The target was acyl-CoA thioesterase from Alteromonadaceae: MKRVALNYNIPFFDVDSYRVVWHGNYPKYLEMSRCALLNDIGCPYGVMEEHGFFFPIVDLQVKYVKPLVFEQKIIIESYLVEWKNRLKINYVIRDQQSGDICTKAKSTQFAVAMAERITQYEMPAFVVDAVNAWMKKDD

The starting antibody Fv, with its heavy (H:) and light (L:) chains each numbered sequentially, was: VH: EVQLQQSGAELVRPGALVKLSCKASGFTSDDYTIHWVKQRPEQGLEWIGWIIPASGVAIYDPRFRGKASITADTSSNTAYLQLSSLTSEDAAVYYCATVDEERSDTLAYWGQGTTLTVSA VL: DIQMTQSPSSLFASLGGKVTITCKASQDIRNKVAWFQHKPGKGPRLLIHYASTLQPGIPSRFSGSGSGRDYSFSISNLEPEDIATYYCLQYYKGFTFGGGTKLEIK

Backbone model:
């Protein structure tokens, strides 16, 4: 599956007194990559809102393989797994110098119609169409 | 089992450009990396860089920036090493290699090598 | 960048003998050192990783040791098939090969 990648340098205020990233900062890293992915697809959150939909995170799983530390240069990758009923995204965080995988993660989002406040069983057509067009751009 | 199959020997002129390939198979996921290594008999082994084929992110040894370009095509599971402005110093055997994902975190699997000859 | 200084650059030894090759890193590499055998016409062969861990299928006459910045690799009971060039590789931060050691047997 096509991946979007983002470079990030771990700053001092992401880490604890042992200079290890506090686990509460990981969703922030995932969100940065998710926003980059959705933007590349043509469905950033602003576009989703314009179509009248809200996409809450309903599940988030993080596996901490190796700790991240102060001044570490990392690569944050994200890619789509499902977009028919749920928006499911997988993530990989790597050390930039070695390529070692440090973190694996997964998120799940539902579409919610804003006016009716009704959870959608299927992804809205504009999301599915944008994904299909995005996948064809590199063929 | 992981296998790396490299393209055949190349004979090229000085100043030209060449693109070497490394086809990967036997991986259990798209998380793998492909490394490129240059070998000259009197200079030993030199690490050039690596790529994450799934994302296209490539990292280079500073000595090879401007000389080497590493790319990949995920549809064919093939990584490429492009060398530009060729000189006699680029004549070498080039290897692709990959890290053992589960055990050593080091270059455990290697291609057979591609000989590059640069002659007028 | 981490530098790897490998010594000696060449060795002559007798069949059945023992040789030792060293690599010194410019900084602590946390045992992230590998040792390779390279013969003409073939890709390098991983012998040892993580300073002392022998790869499956590699004879026990190959061994490695060390810590911090200083690492050693030894071959005992030398056989004719051991004629090759040997390299260390640090993989702690980036990837850096040592200069190599050409082993010849008399």
């Amino acid at each position: 599956m096509k991946r979007v990648a983002l470079n990030y340098n771990i700053p001092f205020f992401d880490v604890d007194s042992y200079r290890v990233v506090w686990h509460g900062n990981y969703p922030k890293y995932l969100e940065m990559s998710r926003c980059a992915l959705l933007n590349d697809i043509g469905c950033p959150y602003g576009v989703m809102e314009e179509h009248g939909f809200f996409f809450p995170i309903v599940d988030l799983q993080v596996k901490y393989v190796k700790p991240l530390v102060f001044e570490q240069k990392i690569i944050i990758e994200s890619y789509l797994v499902e977009w028919k009923n749920r928006l499911k995204i997988n993530y990989v965080i790597r050390d930039q110098q070695s390529g070692d995988i440090c973190t694996k993660a997964k998120s799940t989002q539902f579409a919610v119609a804003m006016a009716e406040r009704i959870t959608q069983y299927e992804m809205p057509a504009f999301v599915v169409d944008a994904v299909n067009a995005w996948m064809k751009k590199d063929d | 089992e992981v296998q790396l199959q490299q393209s055949g020997a190349e004979l090229v002129r000085p100043g030209a450009l060449v693109k070497l390939s490394c086809k990967a198979s036997g991986f259990t996921s798209d998380d793998y990396t492909i490394h490129w290594v240059k070998q000259r008999p009197e200079q030993g082994l030199e690490w050039i860089g690596w790529i994450i084929p799934a994302s296209g992110v490539a990292i280079y040894d500073p000595r090879f920036r401007g000389k080497a370009s590493i790319t990949a095509d995920t549809s064919s599971n093939t990584a490429y090493l492009q060398l530009s402005s060729l000189t006699s110093e680029d004549a070498a055997v080039y290897y692709c290699a990959t890290v053992d994902e589960e055990r050593s975190d080091t270059l455990a699997y290697w291609g057979q090598g591609t000989t590059l000859t640069v002659s007028a | 960048d981490i530098q790897m200084t490998q010594s000696p650059s060449s060795l002559f030894a007798s069949l059945g003998g023992k040789v030792t090759i060293t690599c010194k890193a410019s900084q602590d590499i946390r045992n992230k050192v590998a040792w390779f055998q390279h013969k003409p016409g073939k890709g390098p062969r991983l012998l040892i990783h993580y300073a002392s861990t022998l790869q499956p299928g590699i004879p026990s006459r190959f061994s490695g040791s060390g810590s911090g910045r200083d690492y050693s690799f030894s071959i005992s009971n030398l056989e004719p098939e051991d004629i090759a060039t040997y390299y260390c590789l640090q993989y702690y931060k980036g990837f850096t090969f040592g200069g190599g050691t050409k082993l010849e047997i008399k």

Every structure and binding outcome described here was predicted by computation, not measured.

Following L:Phe95→Leu, the first design was predicted to bind far less tightly than the starting Fv. The CDR-L3 phenylalanine had rested against the target's loop residue Ser98, and with leucine no reliable binding pose emerged. Leucine is also hydrophobic, so the ring's size or flat face probably mattered. Phenylalanine stayed.

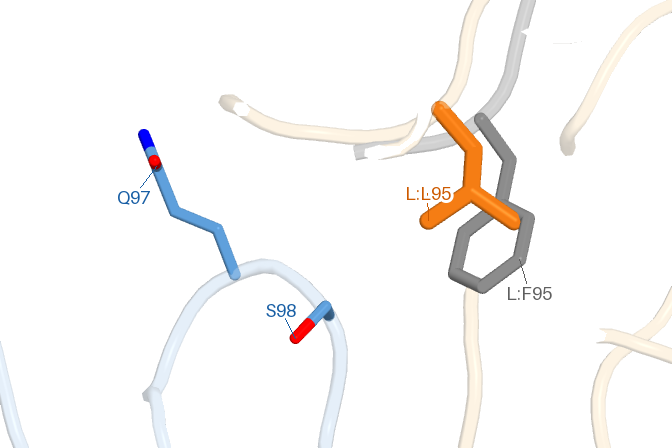
L:Phe95→Leu near Gln97 and Ser98, with the old side chain gray, the new one orange and target residues blue. The close-ups each come from a single predicted structure, whose polar contacts are dashed; a bond that most other predictions lack is treated as absent in the text.

The predicted outcome of H:Ala54→Phe + H:Asp105→Glu + L:Gly94→Gln was a gain in binding over the starting Fv. In CDR-H2, alanine had touched only the target's Arg3, whereas phenylalanine also covered Met1, and its backbone hydrogen-bonded to that of Arg3. In CDR-H3, the longer glutamate kept the salt bridge to the target's Lys66 and remained near the like-charged Asp100. In CDR-L3, where glycine had only grazed the target, glutamine lay against Gln97 and formed a backbone hydrogen bond with it. L:Lys32 also gained a salt bridge to the target's Asp100. No single change could be credited, and all three were carried forward.

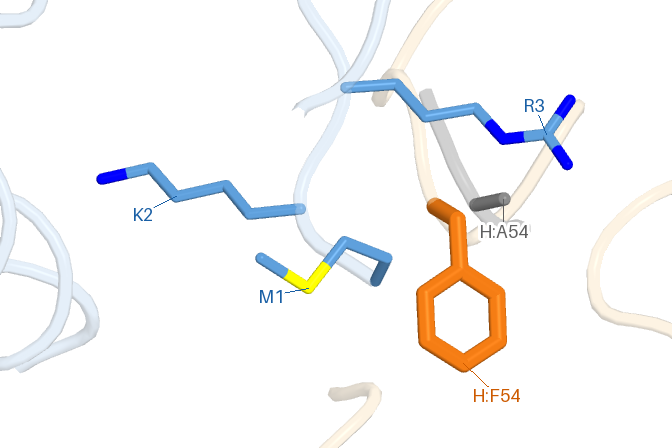
H:Ala54→Phe beside the target's Met1, Lys2 and Arg3.

With H:Asp30→Ile in place, the binder was predicted to fall far short of the best design so far. This CDR-H1 aspartate had hydrogen-bonded to the backbone of the target's Met1, which an isoleucine side chain cannot do. Losing that polar anchor may explain why the complex could no longer be modelled with confidence. The change was dropped.

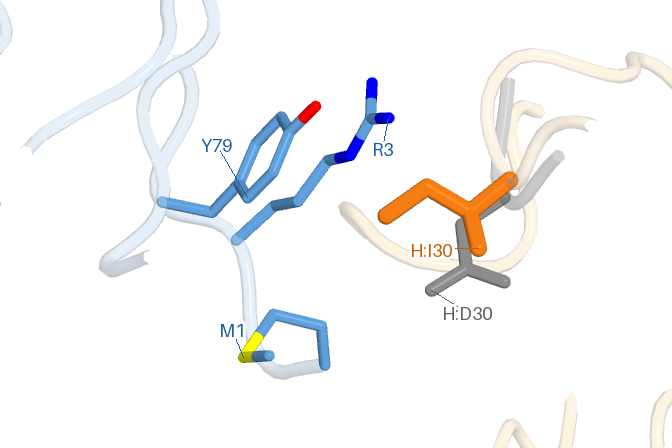
H:Asp30→Ile with the target's Met1, Arg3 and Tyr79.

The computed affinity conferred by H:Asp31→Asn + H:Ser55→Ile trailed that of the best design so far by a wide margin. H:Asp31 had formed salt bridges with the target's Arg3 and Lys104, while H:Ser55 in CDR-H2 had hydrogen-bonded to its Glu77. Asparagine removed the charge, and isoleucine replaced the hydroxyl with hydrophobic bulk. Either could have accounted for the uncertain pose, and neither was kept.

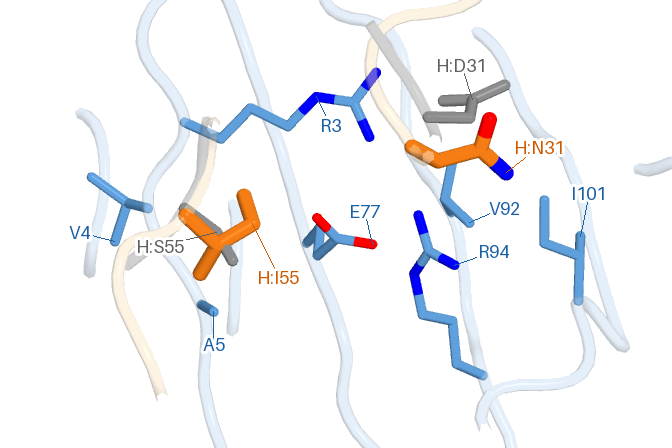
H:Asp31→Asn + H:Ser55→Ile laid onto the earlier pose, near the target's Arg3, Glu77, Arg94 and Ile101.

When H:Ser55→Glu + L:Lys93→Gln + L:Phe95→Gln was built in, the Fv became a much looser predicted partner than the best design so far. It had no dependable placement, so only the old contacts offered clues. Glutamate would have put a negative charge beside the target's Glu77, and the light-chain changes altered side chains that had leaned on the target's Gln97 and Ser98. Repulsion and loss of the aromatic ring were both plausible causes. The design was discarded.

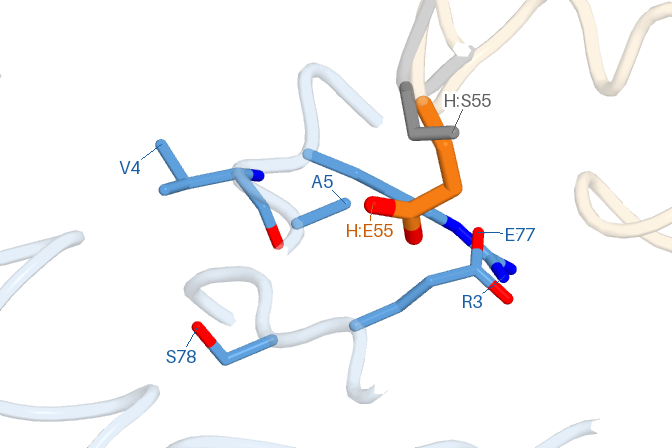
H:Ser55→Glu superimposed on the earlier pose, with the target's Arg3, Glu77 and Ser78.

Following L:Tyr92→Trp, the binder was expected to hold the target far less tightly than the best design so far. This CDR-L3 tyrosine had only brushed the target's Ser98, so direct contacts did not explain why the pose became unreliable. The larger indole may have disturbed the antibody's own loop. Tyrosine was retained.

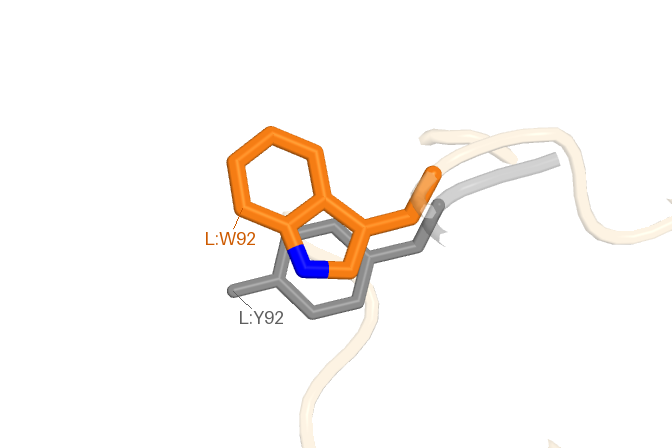
L:Tyr92→Trp laid onto the earlier pose, with no target residue close enough to be drawn.

The outcome of H:Glu105→Tyr was a predicted loss of binding relative to the best design so far. Glutamate had paired with the target's Lys66, whereas tyrosine found no lasting contact, and L:Phe95 also lost its hold on the target's Ser98. The salt bridge was apparently worth more than any relief from repulsion by the target's Asp100, and glutamate stayed.

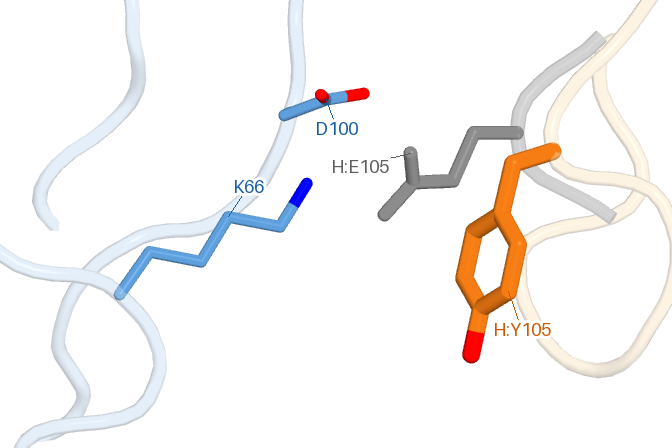
H:Glu105→Tyr with the target's Lys66 and Asp100.

With H:Ile52→Thr + H:Phe54→Ala + L:Gln94→Gly in place, the modelled binder greatly underperformed the best design so far. H:Ile52 in CDR-H2 had nestled against Ile75, Glu77 and Arg94 on the target's strands, and threonine offered a smaller, more polar surface. The other changes restored starting residues, removing the side chains that had met the target's Met1 and Gln97. No convincing pose remained, the effects could not be separated, and none of the changes was adopted.

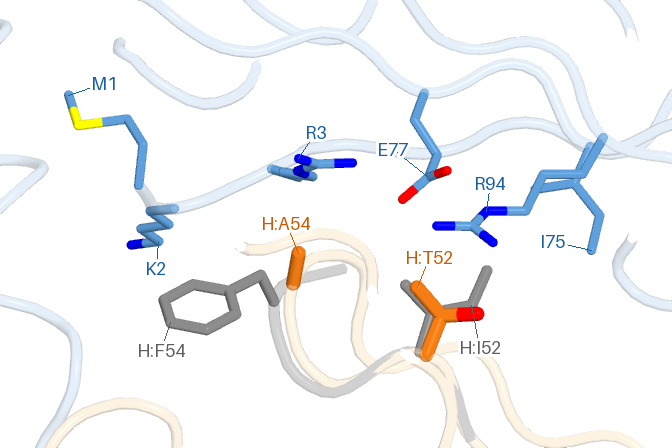
H:Ile52→Thr + H:Phe54→Ala on the earlier pose, with the target's Met1, Arg3, Ile75, Glu77 and Arg94.

The predicted affinity conferred by H:Asp30→Tyr + H:Phe54→Asn + L:Tyr91→His lay far below that of the best design so far. H:Tyr30 lay against the target's Met1 and made a backbone hydrogen bond to Arg3, but the aspartate's bond to Met1 was gone. H:Asn54 kept the contacts with the target's Arg3 without reaching Met1, and H:Ser55 lost its hydrogen bond to the target's Glu77. L:His91, like the tyrosine, scarcely met the target's Ser98. This suggested a poorer fit around the target's N-terminus, though an indirect light-chain effect remained possible. The design was set aside.

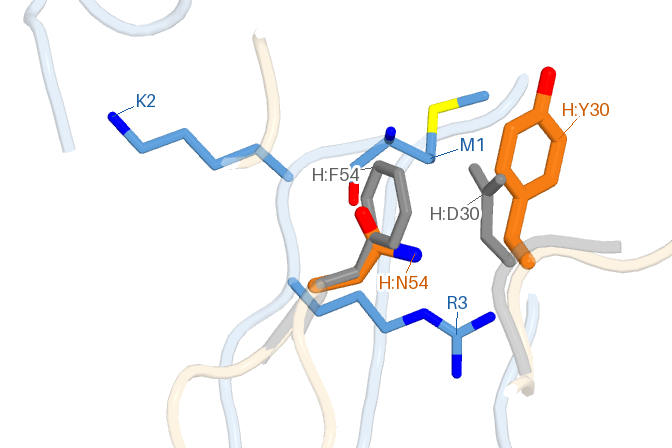
H:Asp30→Tyr + H:Phe54→Asn beside the target's Met1, Lys2 and Arg3.

Once H:Ser55→Arg + L:Tyr91→His was introduced, the target was predicted to find the Fv a far looser partner than the best design so far. The serine had fitted against the target's Arg3 and Glu77. Arginine might in principle have paired with that glutamate, but it also brought bulk and positive charge next to Arg3. With no trustworthy pose, and with histidine introduced at the fringe of the interface, the cause stayed open. Both changes were dropped.

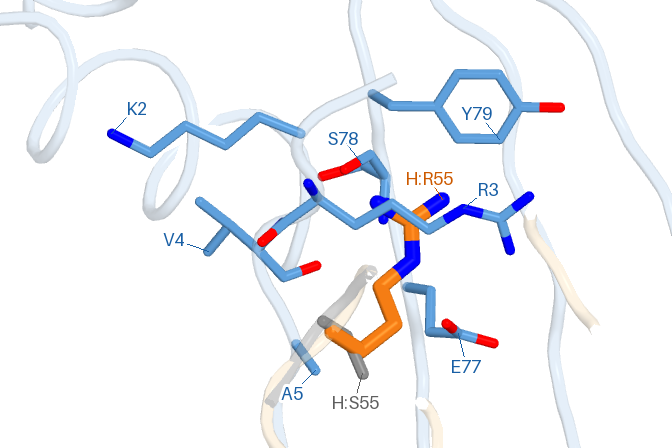
H:Ser55→Arg laid onto the earlier pose, near the target's Arg3, Ala5, Glu77 and Tyr79.

Following H:Ile52→Val + L:Tyr92→His, predicted binding was much weaker than for the best design so far. Valine had one carbon fewer to offer the target's Ile75, Glu77 and Arg94, and the Fv could not be placed with confidence. However, L:Tyr92 had already proved sensitive despite its marginal contact, so valine could not be blamed alone. Neither change went forward.

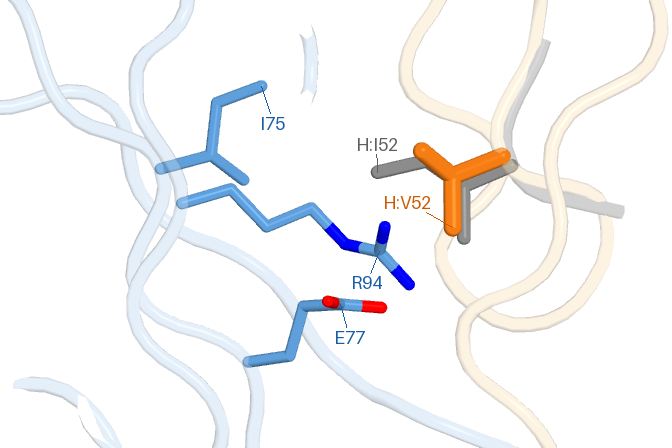
H:Ile52→Val on the earlier pose, with the target's Ile75, Glu77 and Arg94.

The computed outcome of H:Asp30→Gln + H:Phe54→Lys + L:Phe95→Leu was a large loss of binding against the best design so far. The heavy-chain changes removed an acid and added a base near the target's Lys2 and Arg3, probably a poor electrostatic match. Yet the leucine, replacing the ring beside the target's Ser98, had been very damaging alone and might have sufficed. This design gave no reliable pose and was discarded.

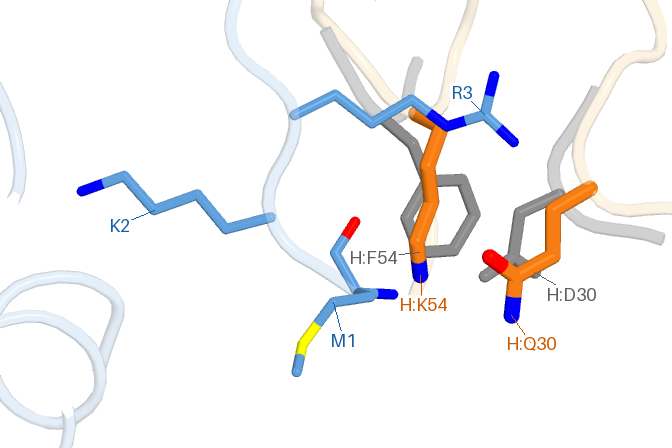
H:Asp30→Gln + H:Phe54→Lys with the target's Met1, Lys2 and Arg3.

With H:Thr33→Asn + H:Val57→Thr in place, the binder was predicted to perform far worse than the best design so far. H:Thr33 in CDR-H1 had only skimmed the target's Arg94, while H:Val57 in CDR-H2 had made hydrophobic contact with its Ile75. Threonine resembles valine in shape but would have brought a hydroxyl to that nonpolar contact. The pose was too uncertain to confirm this or to clear the asparagine, and both original residues stayed.

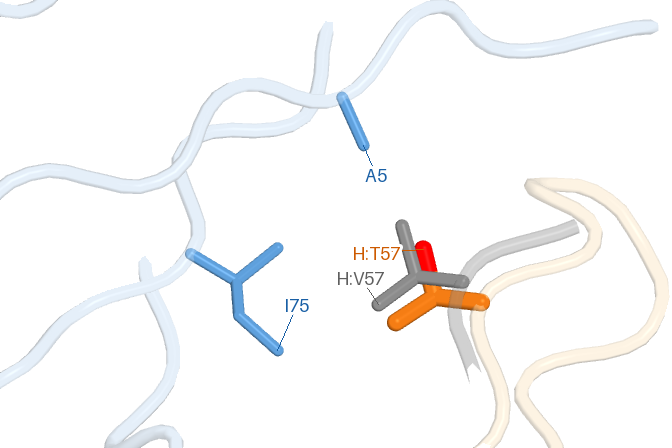
H:Val57→Thr beside the target's Ala5 and Ile75.

The modelled affinity conferred by H:Val99→Arg + L:Gln94→Gly exceeded that of the best design so far. The CDR-H3 valine had made no consistent contact, whereas arginine reached the target's loop, forming a salt bridge with Asp100 and a hydrogen bond to the backbone of Ser98. L:Gly94 gave up the packing against the target's Gln97 but preserved the backbone hydrogen bond, which needed no side chain. The new contacts offered a plausible explanation, although neither change was tested alone. Both were carried forward.

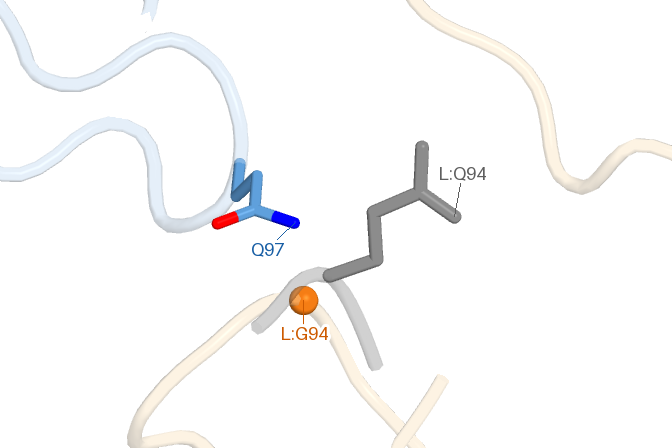
L:Gln94→Gly beside the target's Gln97.

When H:Ile52→Leu was engineered in, the Fv became a tighter predicted partner than the best design so far. Leucine met the same target residues, Ile75, Glu77 and Arg94, but the surrounding contacts shifted. H:Ile59 now reached the target's Ile75, and H:Glu101 formed a salt bridge with its Arg94. Against that, H:Arg99 came near the like-charged Arg94, and H:Asp31 lost its packing against the target's Ile101. Moving the side chain's branch point probably let the surfaces settle together more favorably, and leucine was kept.

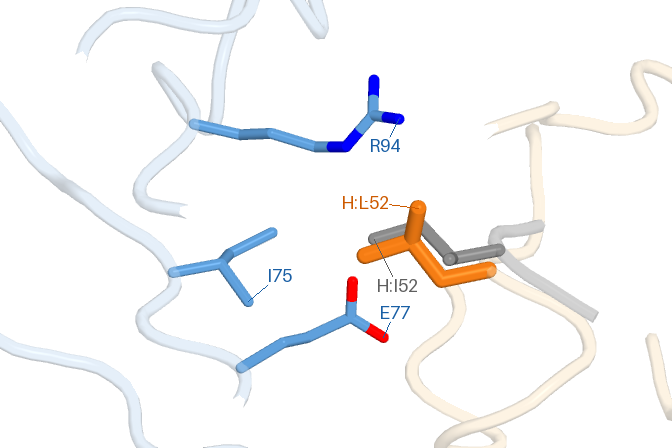
H:Ile52→Leu with the target's Ile75, Glu77 and Arg94.

The best design overall carried H:Ile52→Leu + H:Ala54→Phe + H:Val99→Arg + H:Asp105→Glu. It had a confidently modelled interface and was predicted to bind far better than the starting Fv.

Its sequence was: VH: EVQLQQSGAELVRPGALVKLSCKASGFTSDDYTIHWVKQRPEQGLEWIGWILPFSGVAIYDPRFRGKASITADTSSNTAYLQLSSLTSEDAAVYYCATRDEERSETLAYWGQGTTLTVSA VL: DIQMTQSPSSLFASLGGKVTITCKASQDIRNKVAWFQHKPGKGPRLLIHYASTLQPGIPSRFSGSGSGRDYSFSISNLEPEDIATYYCLQYYKGFTFGGGTKLEIK

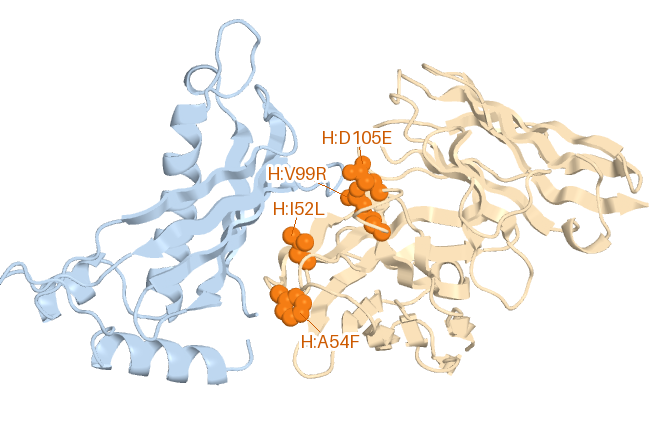
The whole final complex, with the target pale blue, the binder pale orange and side chains that differ from the start as orange spheres.

Overall, the predictions favored a hydrophobic CDR-H2 surrounded by matched charges. H:Trp50, H:Leu52, H:Val57 and H:Ile59 gathered around the target's Ile75, with leucine preferred to isoleucine at H:52. An aromatic ring at H:54 covered the target's Met1 and Arg3, and a small hydroxyl side chain at H:55 met its Glu77. Acids at H:30, H:31, H:101 and H:105 engaged, respectively, the target's Met1 backbone, Arg3 and Lys104, Arg94, and Lys66, while bases at H:99 and L:32 paired with its Asp100. Along the target's Gln97 and Ser98, backbone contact sufficed at L:94, and phenylalanine was favored at L:95.

The clearest changes to avoid, each predicted to weaken binding alone, were isoleucine at H:30, tyrosine at H:105, tryptophan at L:92 and leucine at L:95. Larger residues at H:55, smaller ones at H:52, polar ones at H:54 or H:57 and a neutral H:31 were also disfavored, but only in combination with other changes, so those lessons were less certain.